# Side-Chain Substitutions in a Minibinder for an SmpA/OmlA Domain Protein

The target was a lipoprotein SmpA/OmlA domain-containing protein from unclassified Candidatus Omnitrophota.

Target sequence: MRNALIISCLMLLAFASDCRAEGLDSLIELGRSQAEMQKQYAEETRAFEKVKKGIGAGAIAKGQTKDAIKTKYGEPVIAVKDSNGKREKWIYKPEASSFFKGIRAALVFTEEGLLDEARLEER

Starting binder sequence: SFKEEIERSLVNRVEIIMNDPGVDDPRLRGKMMEYAREEAPFYASATIAIIELAGGKISDEELSDILNKFADRIFLAAYAKFPNQ

A model of the two together, with the target as the first chain:
């Protein structure tokens, strides 16, 4: 009884140690990758803040080109086309937001590359 | 297993992201989802490590936040790897 309990505890410790070591390596690698991306995340957050201000002030308006928006406000985090390739959606978000939670800005461009819609979203 | 449940949750979350913002290119979606499935075990291990470092107790909300952040990271890495243009 006592020996079986000791053996069970040793097996649990060995399992926990193996899982912890593997998971710790994953966390360390994620931390190094996050540090390398710090400048990119700061630029993305800055671009989002400019776009948020531009939407609120009405400076981002229907009919503006993709190039004009990029030049004035910066690169989106995501630029994707719909299934037909006719419209393009740009997402700006701060690093603090995820795709599931937090504020983001969405811009939609026509096939001709002209802004059709700009909005702030909170999830 | 618990790790496999986390892996499936991460893959499902990446799929949800692809549907919102309305990405419909099946070629890119397939490659991005294959990438997500390959990466999910790594992030599941990281999730388990976080839970263990927290003493095995995190709230459902805290776990959801971790999974959302990891799914974001998987999706953005896939997006960078398989750009539309």
């Amino acid at each position: 009884m006592r020996n079986a309990l000791i053996i069970s505890c040793l097996m649990l410790l060995a399992f926990a140690s193996d899982c912890r070591a593997e998971g710790l390596d994953s966390l360390i690698e994620l931390g190094r990758s996050q540090a390398e991306m710090q400048k990119q995340y700061a630029e993305e957050t800055r671009a989002f803040e400019k776009v948020k201000k531009g939407i609120g002030a009405g400076a981002i308006a229907k009919g503006q080109t993709k190039d004009a928006i990029k030049t004035k406000y910066g690169e989106p985090v995501i630029a994707v086309k719909d299934s037909n390739g006719k419209r393009e959606k740009w997402i700006y978000k701060p690093e603090a937001s995820s795709f599931f939670k937090g504020i983001r800005a969405a811009l939609v461009f026509t096939e001709e590359g002209l802004l059709d819609e700009a909005r702030l979203e909170e999830r | 297993s618990f790790k496999e449940e986390i892996e499936r949750s991460l893959v499902n979350r990446v799929e949800i992201i692809m549907n919102d913002p309305g990405v419909d290119d099946p070629r890119l979606r397939g490659k991005m989802m294959e990438y997500a499935r390959e990466e999910a075990p790594f992030y599941a291990s990281a999730t388990i490590a976080i839970i263990e470092l927290a003493g095995g107790k995190i709230s459902d909300e805290e776990l959801s936040d971790i999974l959302n952040k990891f799914a974001d990271r998987i999706f953005l890495a896939a997006y960078a790897k398989f750009p539309n243009q």

All structures and binding effects described here were computed, not measured.

## 1. Ala46→Leu

Ala46, in the binder's second helix, rested against target Ser26. With leucine there, the candidate was expected to bind worse than the template (the best design so far, here the starting binder). No reliable bound arrangement emerged, possibly because the gap between the helices suited only a small side chain.

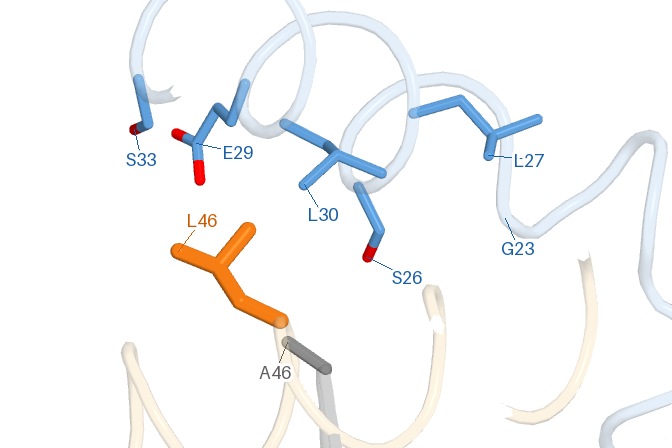
Ala46→Leu near target Ser26, Leu27 and Leu30, with the old side chain gray, the new one orange and target residues blue. Each close-up shows one of several predicted models, with close polar atoms joined by dashes; the text follows the consensus of the predictions, so the two can differ.

## 2. Val23→Asn

Val23, in a binder loop, touched target Val80. The model indicated severely impaired binding for the asparagine candidate and could not place it with confidence. A polar amide was probably a poor partner for this nonpolar strand residue.

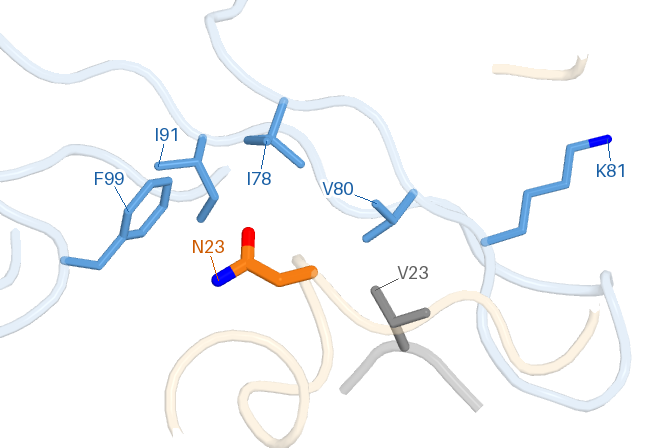
Val23→Asn laid onto the earlier pose, near target Ile78, Val80 and Phe99.

## 3. Ala49→Met

Ala49, in the binder's second helix, lay against target Gly23 and Leu27. When methionine was introduced, predicted binding declined. The binding position became uncertain, suggesting that the close approach to glycine left no room for a long side chain.

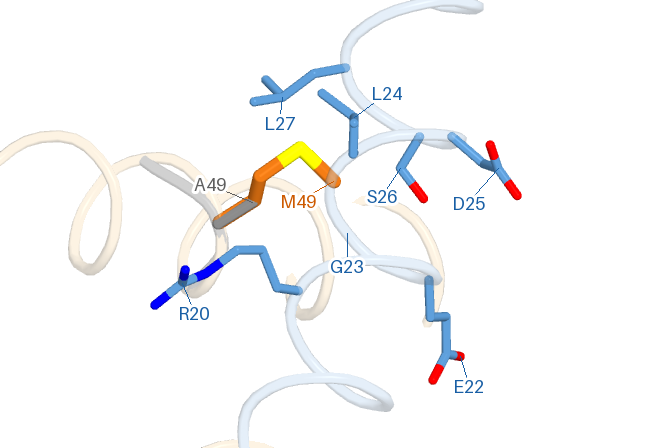
Ala49→Met laid onto the earlier pose, near target Gly23 and Leu27.

## 4. Asn68→Trp

Asn68, in the binder's third helix, contacted target Phe100. Predicted affinity for the tryptophan candidate went down. No dependable complex was obtained, and the bulky indole may have crowded the target loop.

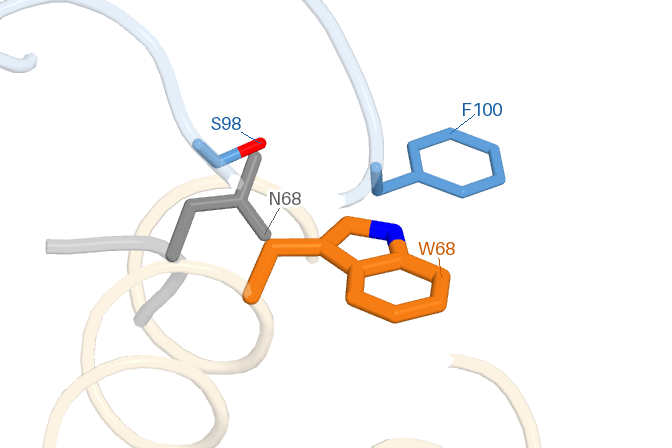
Asn68→Trp beside target Ser98 and Phe100.

## 5. Phe42→Met

Phe42, in the binder's second helix, leaned on target Ser26, Glu29 and Leu30. For methionine, the computed verdict was greatly improved binding, and this candidate became the template. Met42 touched only Ser26, hydrogen-bonding to it through the binder backbone, while binder Asp24 gained a hydrogen bond to the backbone of target Ser83. A flexible chain perhaps fitted this partly polar surface better than a rigid ring.

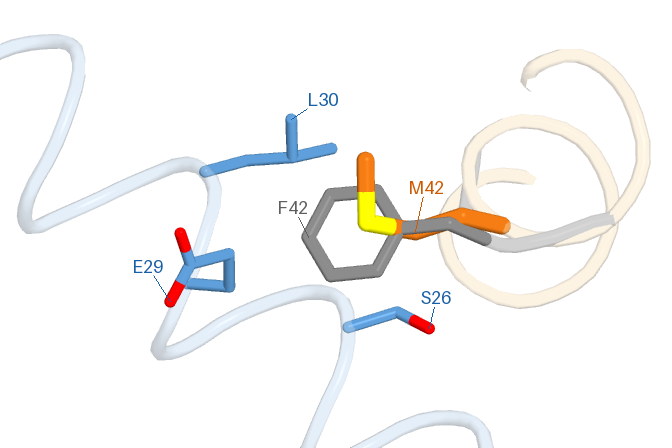
Phe42→Met beside target Ser26, Glu29 and Leu30.

## 6. Pro83→Lys

Pro83, in a loop near the binder's C-terminus, had no stable target contact. Given lysine, the binder was expected to bind far better, and the substitution was carried forward.

Lys83 also made no lasting contact. Elsewhere, binder Val23 gained contacts with target Ile78 and Phe99, the backbone hydrogen bond to target Lys89 passed from binder Asp20 to Pro21, and binder Asp24 left target Ser83. The benefit was presumably indirect, and its cause remained unclear.

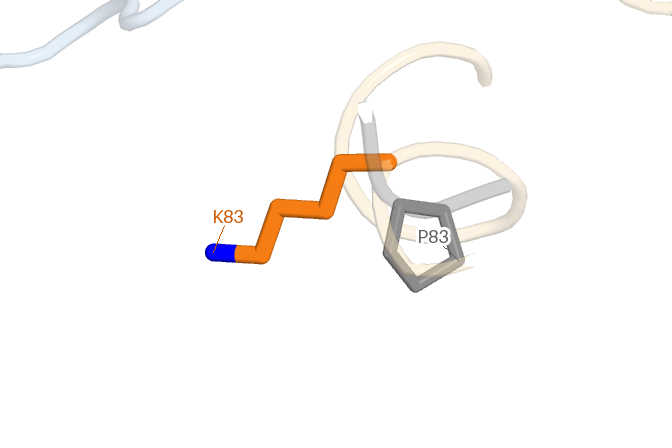
Pro83→Lys, with no target residue close enough to be drawn.

## 7. Ile17→Phe

Ile17, in the binder's first helix, sat against target Phe99 and Phe100. Modelling of the phenylalanine candidate showed sharply impaired binding. Phe17 kept both partners, but binder Pro21 lost its bond to target Lys89, and binder Val23 left target Ile78 and Phe99. The larger ring may have displaced the neighbouring segment.

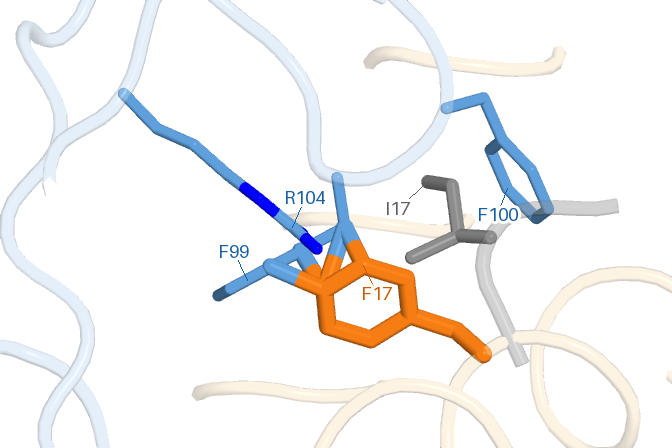
Ile17→Phe beside target Phe99, Phe100 and Arg104.

## 8. Ile16→Tyr and Pro26→Gln

In the binder, Ile16 of the first helix touched target Phe100, and Pro26 of the second touched target Ser83. When tyrosine and glutamine replaced them, predicted binding declined. Tyr16 retained its partner and added a hydrogen bond to target Arg123, whereas Gln26 made no persistent contact. The pairing left each substitution's share of the loss unknown.

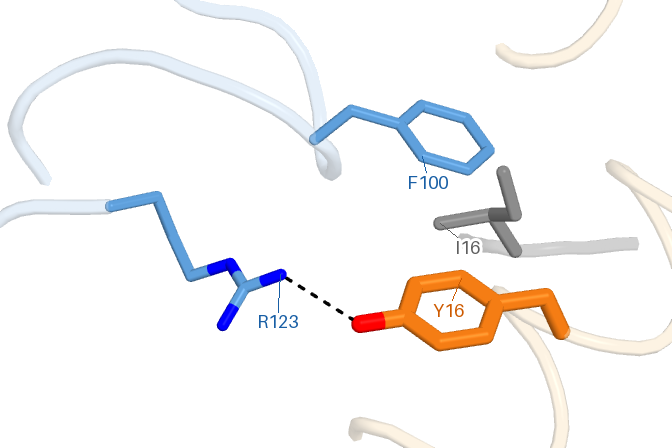
Ile16→Tyr beside target Phe100 and Arg123.

## 9. Arg13→Met and Asp20→Ser

In the binder's first helix, Arg13 lay against target Phe100, and Asp20 formed salt bridges with target Arg104 and Arg123. Predicted affinity for the methionine–serine candidate fell steeply. The binder docked differently, with Met13 on target Ile28 and Ser20 grazing target Arg32. Losing either charged side chain could have unsettled the original arrangement.

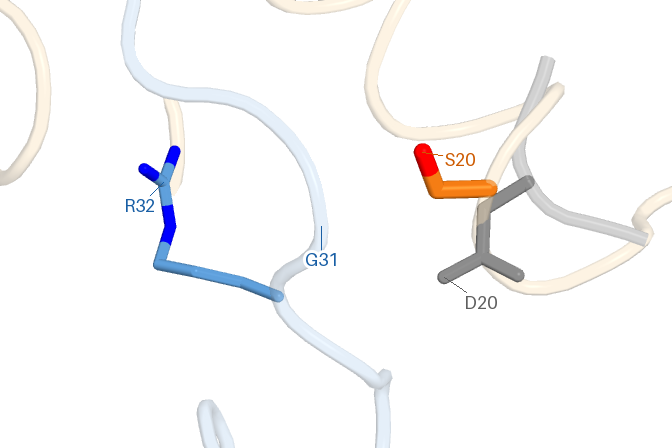
Asp20→Ser near target Gly31 and Arg32, with the old binder laid onto the new pose.

## 10. Leu76→Tyr

Leu76, in the binder's third helix, nestled against target Ile78 and Phe99. Tyrosine was computed to weaken binding. It hydrogen-bonded to target Gln40 and Glu44 and touched Val77 and Phe99, but gave up Ile78. The polar gains apparently did not repay the altered hydrophobic fit.

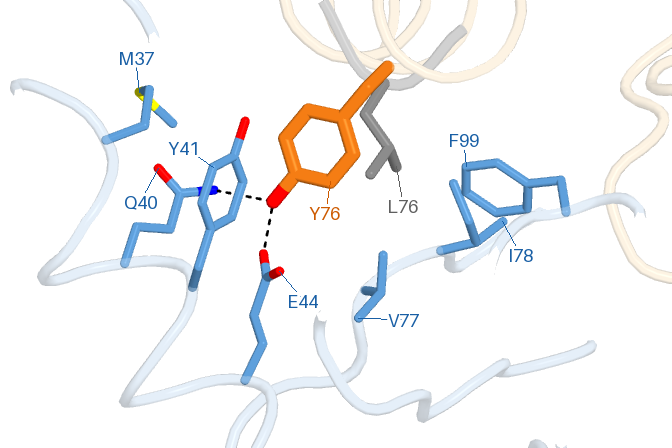
Leu76→Tyr among target Gln40, Glu44, Val77, Ile78 and Phe99.

## 11. Asp72→Glu

Asp72, in the binder's third helix, touched target Ser98 and Phe99 and hydrogen-bonded to the latter's backbone. With glutamate, the binder was expected to bind about as well, and the template kept aspartate. Glu72 preserved these interactions, added a hydrogen bond to target Ser98 and reached Phe100, although binder Leu76 lost target Ile78. Either acid seemed able to engage the loop.

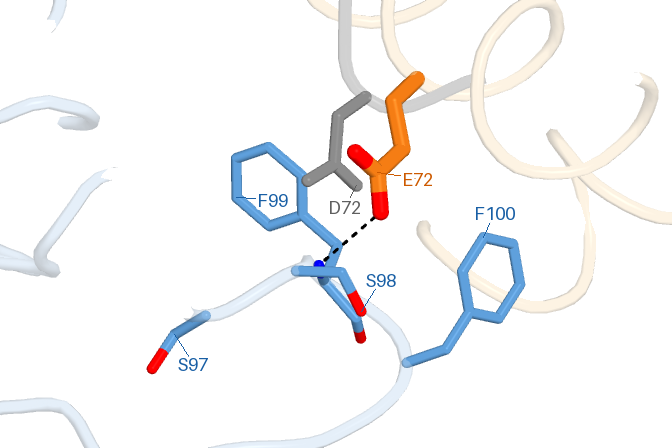
Asp72→Glu beside target Ser98, Phe99 and Phe100.

## 12. Asp72→Lys

The same binder aspartate, bonded to the backbone of target Phe99, was changed to lysine. The model reported greatly impaired binding and found no trustworthy placement. Lysine's side chain could not accept a hydrogen bond, and its charge may have been repelled by nearby target Lys93.

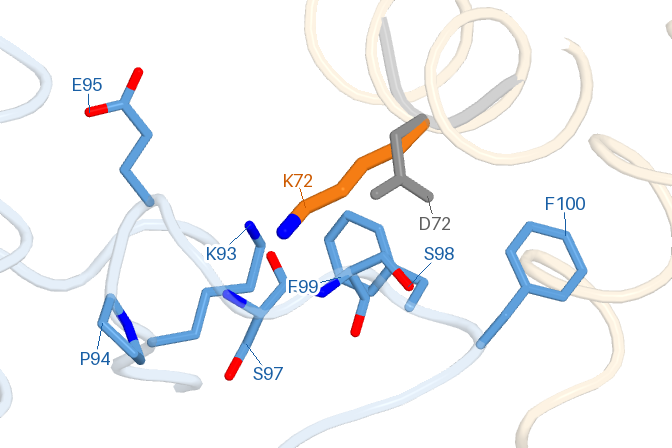
Asp72→Lys laid onto the earlier pose, near target Lys93, Ser98 and Phe99.

## 13. Arg13→Leu

Binder Arg13, which lay against target Phe100, was now replaced alone. When leucine was introduced, predicted binding declined sharply. Leu13 had no sustained target contact. Arginine's reach and flat, cationic tip probably suited the aromatic ring in a way that hydrophobicity could not replace, which may also have contributed to the result for candidate 9.

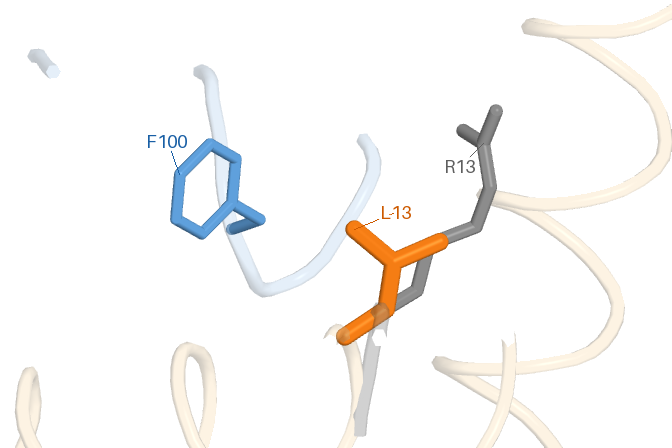
Arg13→Leu near target Phe100.

## 14. Phe75→Leu and Leu76→Gly

These neighbours in the binder's third helix both touched target Ile78 and Phe99. Predicted affinity for the leucine–glycine candidate dropped heavily. Leu75 retained only Phe99, Gly76 made no stable contact, and binder Val23 also lost target Ile78. Together the substitutions probably hollowed out the hydrophobic cluster, and glycine may have destabilized the helix.

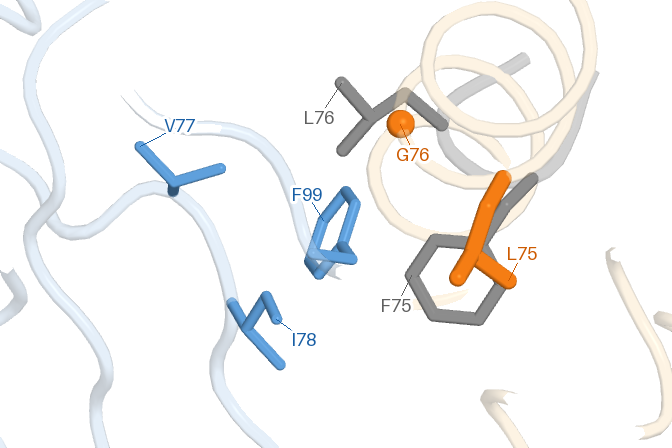
Phe75→Leu and Leu76→Gly near target Val77, Ile78 and Phe99.

## 15. Pro26→Ile

Binder Pro26 touched target Ser83. For isoleucine, the computed verdict was weaker binding. Like glutamine in candidate 8, Ile26 made no lasting contact, and both candidates lost the binder Pro21 bond to target Lys89 and the binder Val23 contacts with target Ile78 and Phe99. Proline's rigidity may have helped position the preceding loop.

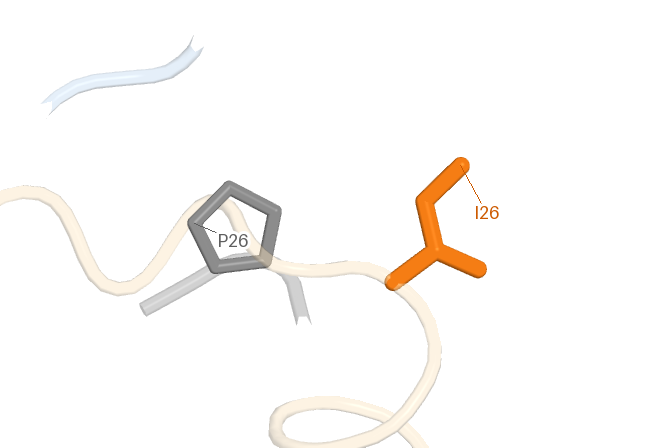
Pro26→Ile, with the old binder laid onto the new pose and no target residue close enough to be drawn.

## 16. Asn68→Asp and Phe75→Ile

Binder Asn68 touched target Phe100, and binder Phe75 spanned target Ile78 and Phe99. Given aspartate and isoleucine, respectively, the binder was expected to bind far worse. Asp68 kept its partner, while Ile75 reached only Phe99. The echo of candidate 14 suggested that the ring was needed to reach target Ile78, although neither candidate isolated position 75.

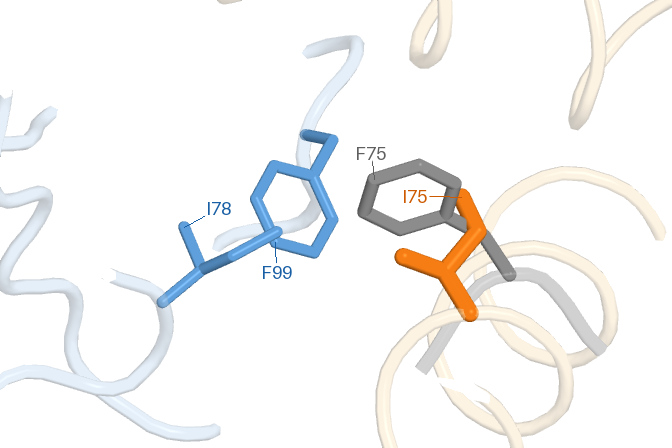
Phe75→Ile near target Ile78 and Phe99.

## 17. Asp72→Ser

Binder Asp72, set against target Ser98 and Phe99, was changed to serine. Modelling indicated severely impaired binding. Ser72 still hydrogen-bonded to the Phe99 backbone, but its packing contacts disappeared and the binder shifted. Alongside the glutamate and lysine results, this implied that the site needed a carboxylate's charge and reach as well as a hydrogen bond.

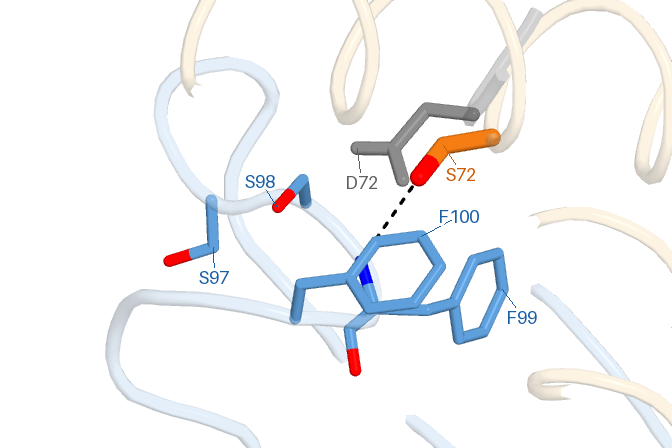
Asp72→Ser beside target Ser98, Phe99 and Phe100.

## 18. Pro21→Leu and Tyr79→Phe

Pro21, ending the binder's first helix, bonded through its backbone to target Lys89. Tyr79, in the third helix, touched target Ile78 and hydrogen-bonded to the backbone of target Ala79. When leucine and phenylalanine replaced them, predicted binding improved, and both entered the template.

Both hydrogen bonds disappeared, but Leu21 settled against target Ile78, Ile91 and Phe99, and Phe79 against Ile78 and Val80. Binder Val23 moved back to target Val80, and binder Asp24 regained target Ser83. Fuller nonpolar coverage probably outweighed the lost bonds, though neither substitution could be credited alone.

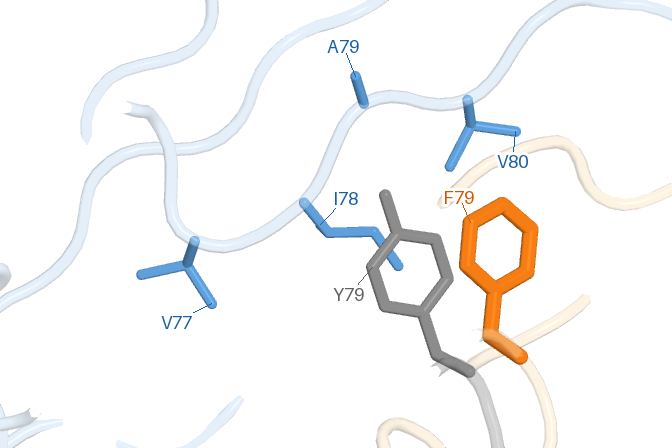
Tyr79→Phe beside target Ile78, Ala79 and Val80.

## 19. Leu21→Phe

Binder Leu21 contacted target Ile78, Ile91 and Phe99. Predicted affinity for the phenylalanine candidate went down. Phe21 kept these partners and added target Val80, but binder Val23 lost that residue. The salt bridge from binder Asp20 to target Arg104 and the bond from binder Asp24 to target Ser83 also broke. The ring probably overfilled the site at its neighbours' expense.

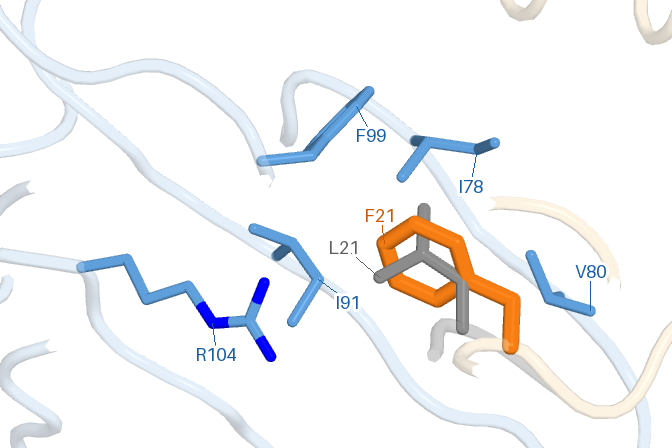
Leu21→Phe among target Ile78, Val80, Ile91, Phe99 and Arg104.

## The final design and the target's preferences

Candidate 18 was the best overall, carrying Pro21→Leu, Phe42→Met, Tyr79→Phe and Pro83→Lys. Its interface was modelled with confidence, and it was predicted to bind far better than the starting design.

Final binder sequence: SFKEEIERSLVNRVEIIMNDLGVDDPRLRGKMMEYAREEAPMYASATIAIIELAGGKISDEELSDILNKFADRIFLAAFAKFKNQ

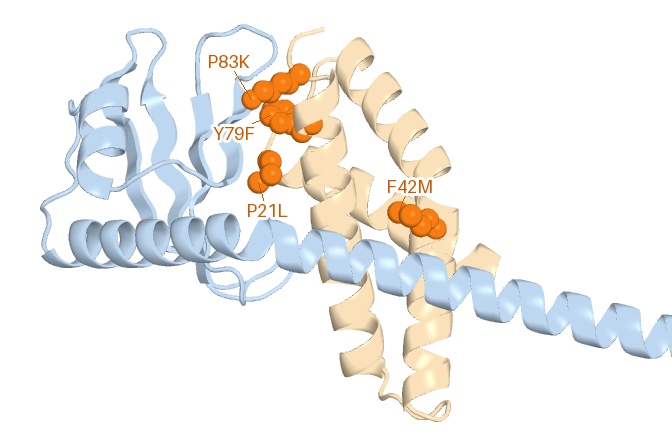
The final complex, with the target pale blue, the binder pale orange and the side chains that differ from the start as orange spheres.

The predictions favored closely fitted nonpolar side chains over target Ile78, Val80, Ile91 and Phe99, supplied by binder Ile17, Leu21, Val23, Phe75, Leu76 and Phe79. Against the target's helix from Gly23 to Leu30, they favored small alanines at binder positions 46 and 49 and flexible methionine at 42.

Around the target's Phe99–Phe100 loop, they favored binder Arg13 against Phe100 and an acid at binder position 72, where the final aspartate bonded to the Phe99 backbone and paired with target Lys93. Binder Asp20 supplied a salt bridge to target Arg104, though it was never varied alone. Binder Pro26 and Lys83 were also preferred, probably for indirect reasons.

The predictions argued against extra bulk at binder positions 17, 46, 49 and 68, rings in place of Leu21 or Leu76, a polar amide at 23, leucine at 13, and loss of the acid at 72. Paired substitutions also cautioned against shrinking positions 75 and 76. Added contacts did not assure better predicted binding, particularly when existing ones were lost in exchange.